The starting design was a 65-residue minibinder that laid two helices against a carrier domain-containing protein from Streptomyces. Structures and changes in binding were all predicted computationally, and none was confirmed by measurement.

Target sequence: MSAEVSAPSAPQASAPQPSAPAVITLGTVRELLSDRKIFPGVPDDLGDDSELVLDSLGLVWLLHVVEERYGLVVEPGDDDIANLTSLRRLTEFLSASAAGATDGGDRVDR

Starting binder sequence: QSSSERYIEFIKRSIYIPKKELKLLEKYKNPDAEDEIELLKERLELMEKVLKKREARLRRRQARQ

The two are predicted to dock like this:
């Protein structure tokens, strides 16, 4: 997989073209939730599938930071918010939002 | 009702509880609660900033319809 029909030999290694969008992972979310003043219900060792306690202030702050750091505008509805009950579910929601950010046809624009 | 409108309503509901908590803390003023009051004010300022940003975004989207 490293070999391709080569014309230049050295510069090819310095110009990788992976589309490396901001990938929102469990680790990303744990870092975003690390401020105990804002997220008192989210200890550093919370299990991925354990019950996440995220109050409304915490959620709003989180989505604000996500927009600032990743340029991702996330506007969850009540059913989305009700589903954010674990780090894994939150990560999946933010990842799905990032993947669909250019699609205005979901629940944003009609 | 769109997701944007639902999120704006969620933020408005979310502001209500911290505002009530702040009024109670100020009414029963305890010298040991100064840090708690200041933190709550900071959080309310953030919430209102986000609310205004989302309302402005919704208005722009509706004006294009």

On the binder's first helix, Y7 and F10 rested on a largely hydrophobic surface that included target L59, V60, L63, P76 and I81, flanked by polar contacts from S4, R13 and S14. On its second helix, R43, L46, M47 and V50 covered target L57, V60, W61 and H64, while K53, R54 and R57 formed salt bridges in the acidic region around target E67 and E75. All edits were made in the binder.

S3E changed a serine near the start of the first helix that only grazed target E75 and P76. Introducing it was predicted to leave binding about the same, and it was not kept. The glutamate merely brushed target E75, probably staying too exposed for the like charges to matter.

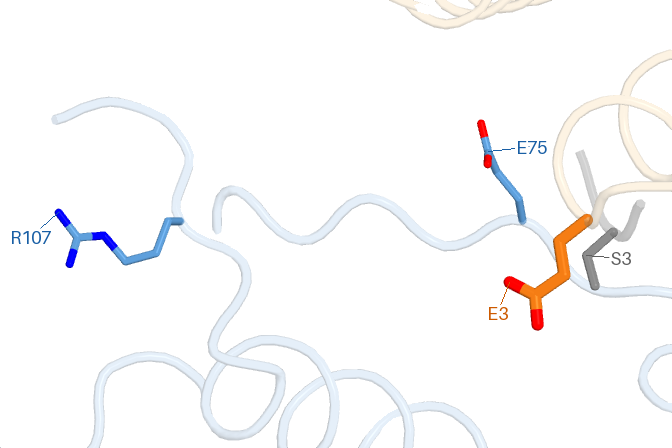
S3E is shown near target E75 and R107, with the old side chain gray, the new one orange and target residues blue. Each close-up shows one of several predicted models, with close polar atoms joined by dashes; the description keeps to bonds found in a majority of the models.

Y7L replaced the tyrosine that lay against target V60, L63, E75 and P76. The edit appeared to impair predicted binding and was discarded. Leucine still touched target E75 and P76 but no longer reached V60 or L63, and binder R54 and R57 lost contacts with target E75. A shorter aliphatic side chain probably could not span the surface that the ring had covered.

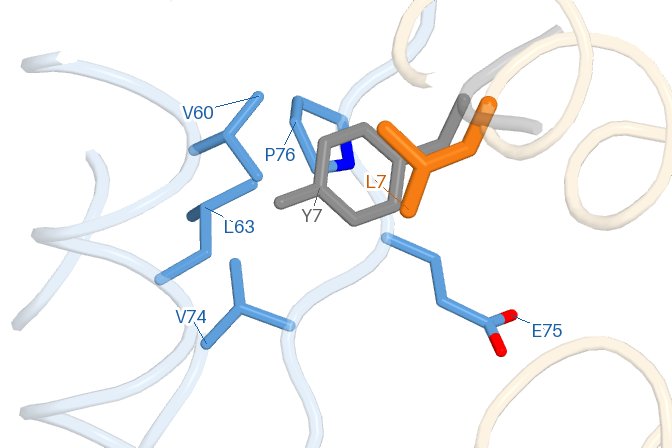
Y7L is shown with target V60, L63, V74, E75 and P76.

R13M removed a first-helix arginine that formed a salt bridge with target D78. The variant brought no computed gain or loss and was set aside. Methionine found no lasting contact, which suggested that the salt bridge contributed little, as is common for exposed ion pairs.

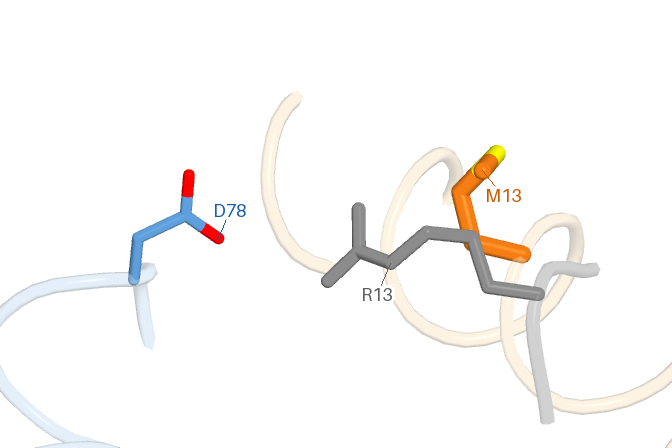
R13M is shown with target D78.

R6Q altered a first-helix arginine that scarcely reached target D78. With this edit, the modelled complex seemed more tightly bound, and the variant became the best design so far. Glutamine settled against target G77 and D78 and hydrogen-bonded to the D78 backbone. Binder S3 gained a hydrogen bond to the backbone of target E75, although F10 lost contact with target V60 and R57 lost its bridge to target E75. A close fit to the backbone was probably worth more here than a loosely placed opposite charge.

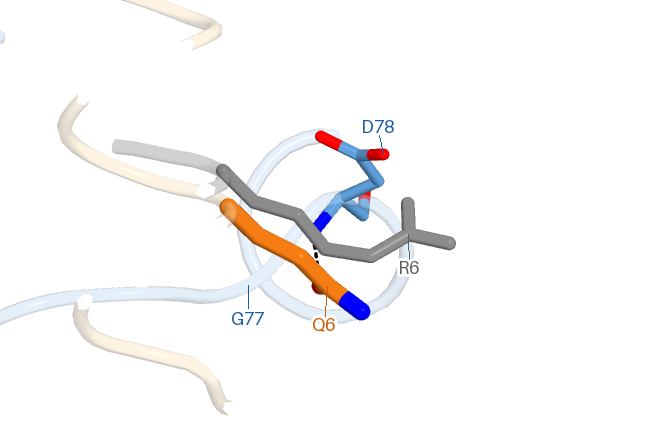
R6Q is shown with target G77 and D78.

D35E lengthened a second-helix aspartate that had no stable contact with the target. Once it was made, the predicted interaction was essentially preserved, and the edit was not retained. Glutamate also stayed clear of the target, and a new hydrogen bond from binder R43 to the backbone of target K37 brought no evident benefit.

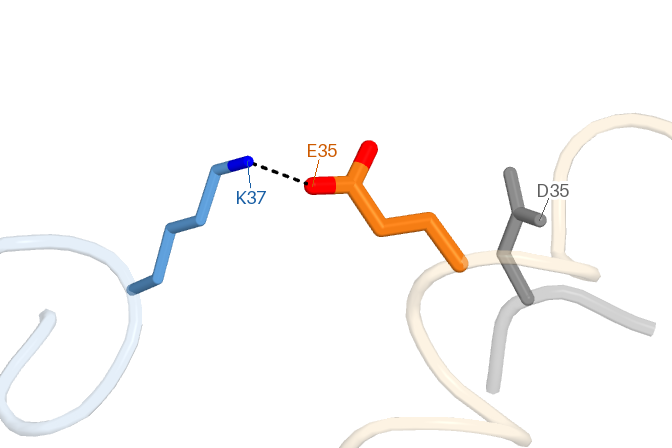
D35E is shown with target K37.

Q6Y replaced the new glutamine, which lay on target G77 and D78 and bonded to the D78 backbone. Taking on this edit produced no clear change in expected binding, so glutamine stayed. Tyrosine gave up the hydrogen bond but extended its packing to target I81. Elsewhere, binder F10, L39 and K53 gained contacts while R13 lost its salt bridge. The added contacts may have offset the lost polar ones.

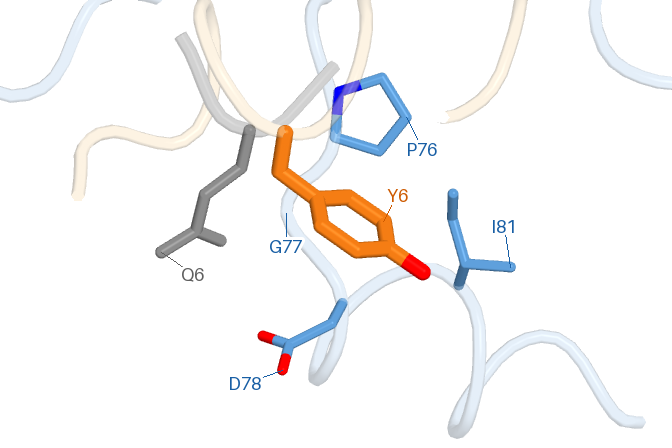
Q6Y is shown with target P76, G77, D78 and I81.

Y7K put a positive charge in place of the ring that covered target V60, L63, E75 and P76. Introducing it was predicted to lower binding sharply, and it was rejected. Lysine paired with target E67 instead, and the binder shifted its pose. Binder S3 and S4 lost their hydrogen bonds to target E75, and Q6 left target G77. New contacts from binder S14, P18 and R43 apparently could not make up for the loss of the aromatic anchor.

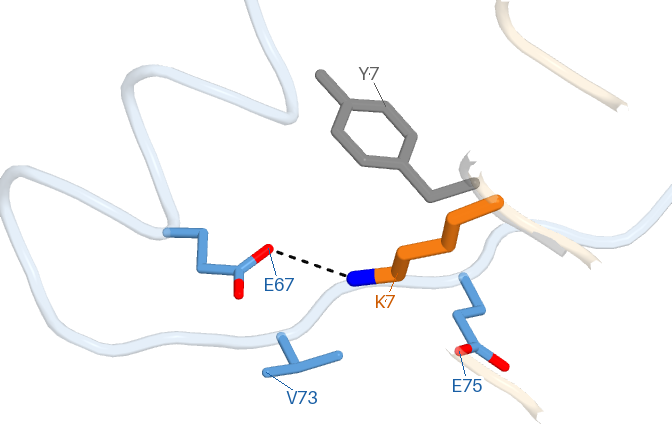
Y7K is shown with target E67, V73 and E75, with the old binder laid onto the new pose.

Y7F removed only the hydroxyl from the same tyrosine on target V60, L63, E75 and P76. It appeared to have little effect on predicted binding, and tyrosine was retained. Phenylalanine kept all of these partners, while binder F10, K53 and R54 picked up contacts with target V60, E68 and V74, respectively. Taken with the leucine and lysine variants, this suggested that the ring mattered and the hydroxyl was dispensable.

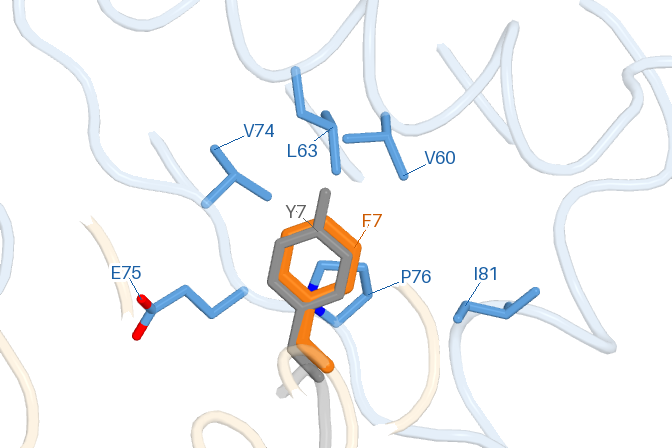
Y7F is shown with target V60, L63, V74, E75, P76 and I81.

F10H changed the first-helix phenylalanine that rested on target S56, L59 and I81. The variant was about even in computed binding and was not carried forward. Histidine lost target L59 but stayed against S56 and I81 and added a hydrogen bond to S56. That bond may have compensated for the smaller, more polar ring.

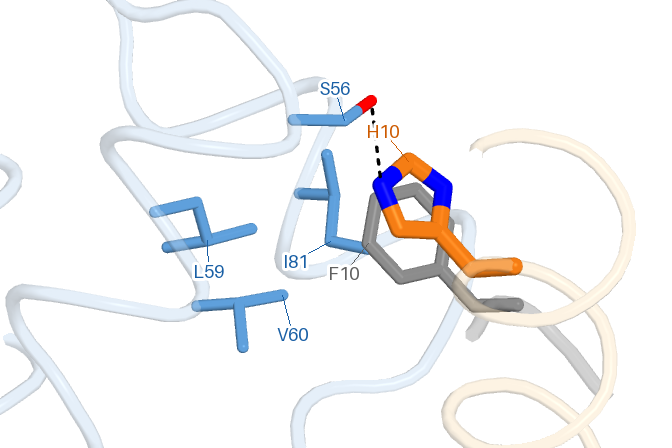
F10H is shown with target S56, L59, V60 and I81.

R54T shortened a second-helix arginine that bridged to target E67 and E75 and also lay against E75. With this edit, the modelled complex seemed more tightly bound, and the variant, now carrying R6Q+R54T, became the best design so far. Threonine kept the packing against target E75, and binder R57 regained its salt bridge to that residue. Binder K53, R54 and R57 may have been competing for the same carboxylates, so that a small neutral residue relieved the crowding.

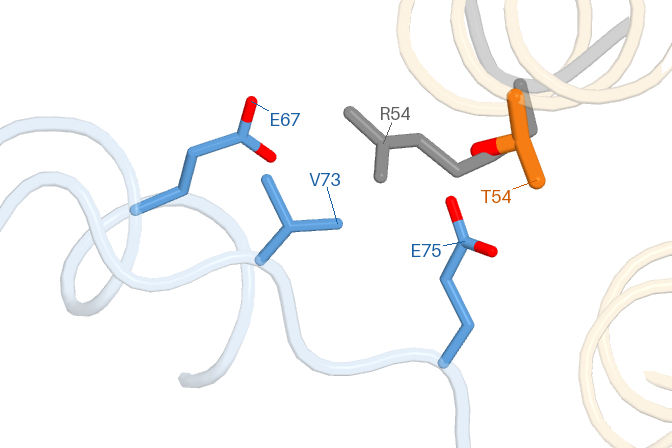
R54T is shown with target E67, V73 and E75.

R13K exchanged the arginine paired with target D78 for another basic residue. Once it was made, predicted binding remained much as before, and arginine was kept. Lysine held no steady contact, which, like the methionine variant, implied that this salt bridge was optional.

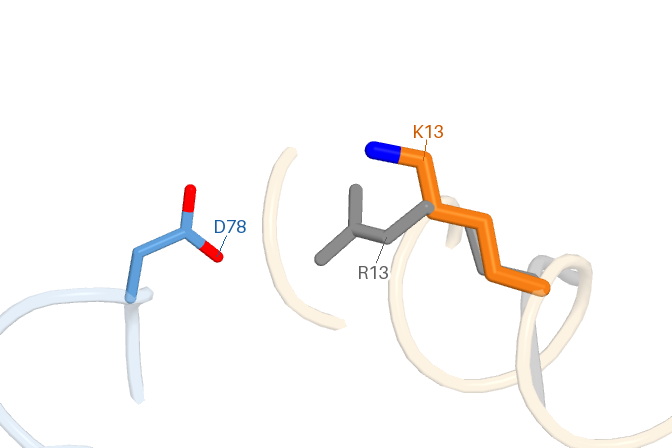
R13K is shown with target D78.

S3K+M47A changed both helices, replacing the serine bonded to the backbone of target E75 and the methionine lying on target L57 and V60. Taking on the pair improved expected binding, and both edits joined R6Q+R54T in the best design so far. Lysine lay against target G77 and formed a salt bridge with D80, while alanine only skimmed target L57 and V60. Binder S14 now packed on target S56 and L57, and R61 paired with target D109, although Y7 lost target V60. The new charge pair could have helped, as could closer seating over a smaller side chain, but neither edit was tested alone.

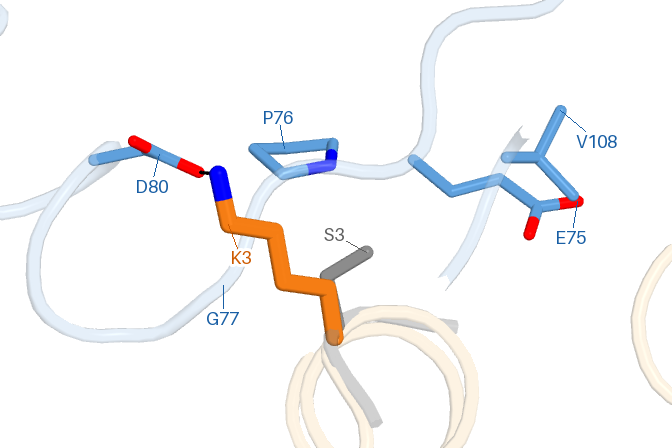
S3K is shown with target E75, P76, G77, D80 and V108.

S14A+I17E replaced two first-helix residues, a serine that bonded to target S56 and touched S56 and L57, and an isoleucine with no persistent target contact. Introducing them was predicted to leave binding intact, and they were not adopted. Alanine kept the packing without the hydrogen bond, and glutamate stayed off the target. Binder E42 lost target W61, and R61 lost target D109. A small side chain seemed sufficient at position 14, although the edits were not separated.

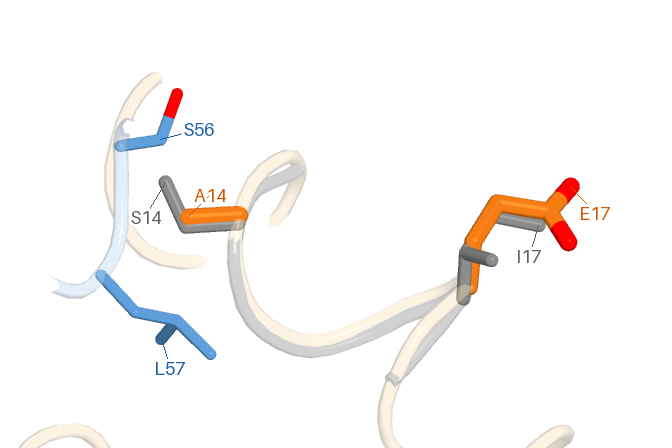
S14A+I17E is shown with target S56 and L57.

K3R+A47V enlarged the lysine that contacted target G77 and D80 and the alanine just within reach of target L57 and V60. The pair appeared to impair predicted binding and was dropped. Arginine kept the lysine's contacts and added target E75 and P76, while valine and binder L44 packed on target L57, with valine also covering V60. However, binder S14 lost its bond to target S56 and its contact with L57, and E42 lost target W61. Added bulk may have disturbed the seating of the helices, but the loss could not be assigned to either edit.

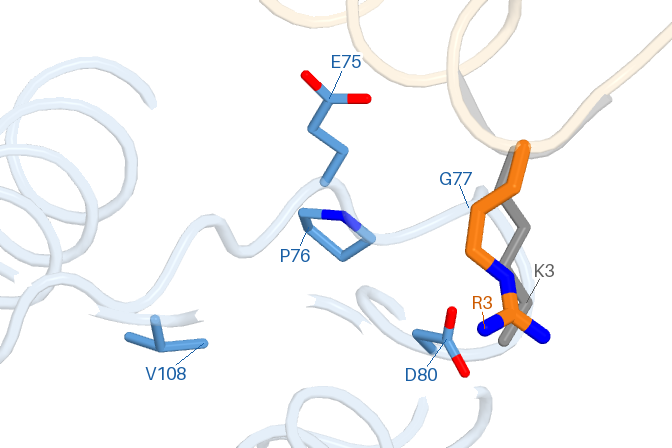
K3R is shown with target E75, P76, G77, D80 and V108.

F10Y+R43K altered the phenylalanine then covering target S56, L59, V60 and I81, and the second-helix arginine that bridged to target D55 and lay on L57 and W61. The variant gave no computed gain or loss and was left behind. Tyrosine kept the phenylalanine's partners. Lysine stayed on target L57 and W61 but traded the salt bridge for packing and a backbone hydrogen bond at target I38. Binder S14 and E42 lost the same contacts as with K3R+A47V, so those losses alone probably did not explain that variant's decline.

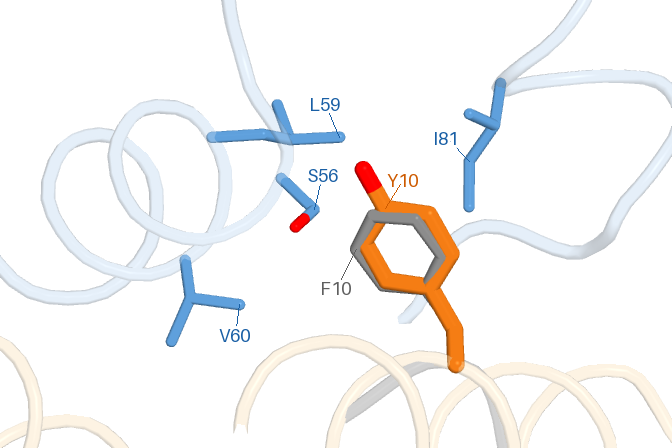
F10Y is shown with target S56, L59, V60 and I81.

Y7R replaced the tyrosine, which by then rested on target L63, E75 and P76. With this edit, the modelled complex seemed much more loosely bound, and tyrosine stayed. Arginine reached to target E67 and the V74 backbone, while binder K3 lost target G77 and D80, and S4 lost target E75. Binder I11, R43 and L44 gained contacts, but as with lysine, a charged side chain seemed a poor substitute for the ring.

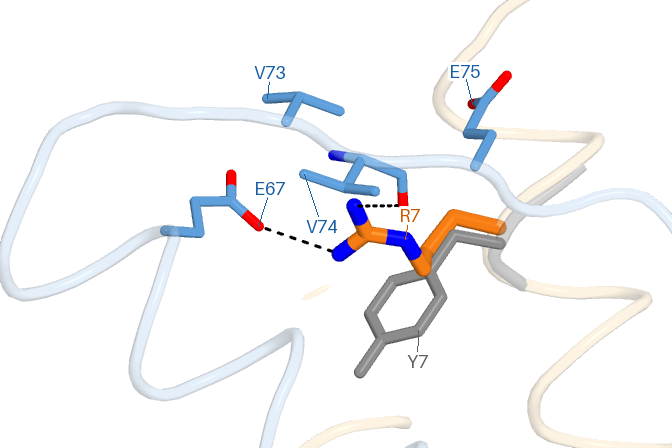
Y7R is shown with target E67, V73, V74 and E75, with the old binder laid onto the new pose.

The best design overall carried S3K+R6Q+M47A+R54T. It was predicted to bind far better than the starting design, and its interface was modelled with confidence.

Final binder sequence: QSKSEQYIEFIKRSIYIPKKELKLLEKYKNPDAEDEIELLKERLELAEKVLKKTEARLRRRQARQ

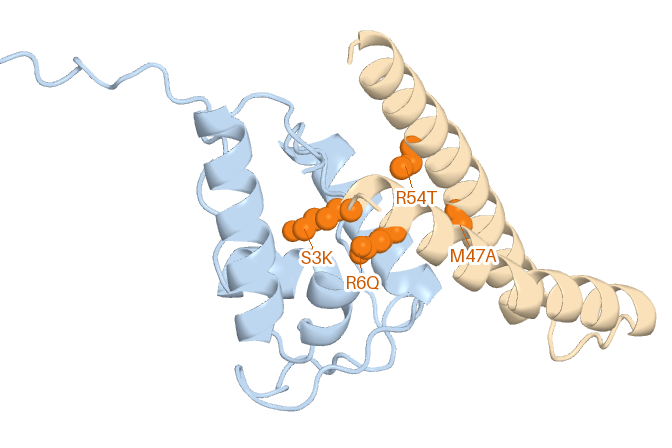
The final complex is shown with the target pale blue, the binder pale orange and the side chains that differ from the start as orange spheres.

Above all, the predictions favored an aromatic ring, tyrosine or phenylalanine, at binder position 7 against target L63, E75 and P76. Position 10 accepted each ring tried over target S56 and I81, and position 14 was served by serine or alanine. Binder L46 and V50 supplied hydrophobic cover for target V60, W61 and H64, but were never varied. Along the acidic edge, the models favored glutamine or tyrosine at position 6 against target G77 and D78, and a small neutral threonine at position 54, with K53 and R57 supplying the charge for target E67 and E75. Lysine at position 3, reaching target D80, and alanine at position 47 were favored as a pair, while the salt bridge from position 13 appeared expendable. The predictions argued against leucine and especially a basic residue at position 7, against arginine at positions 6 and 54, and against enlarging positions 3 and 47 together to arginine and valine.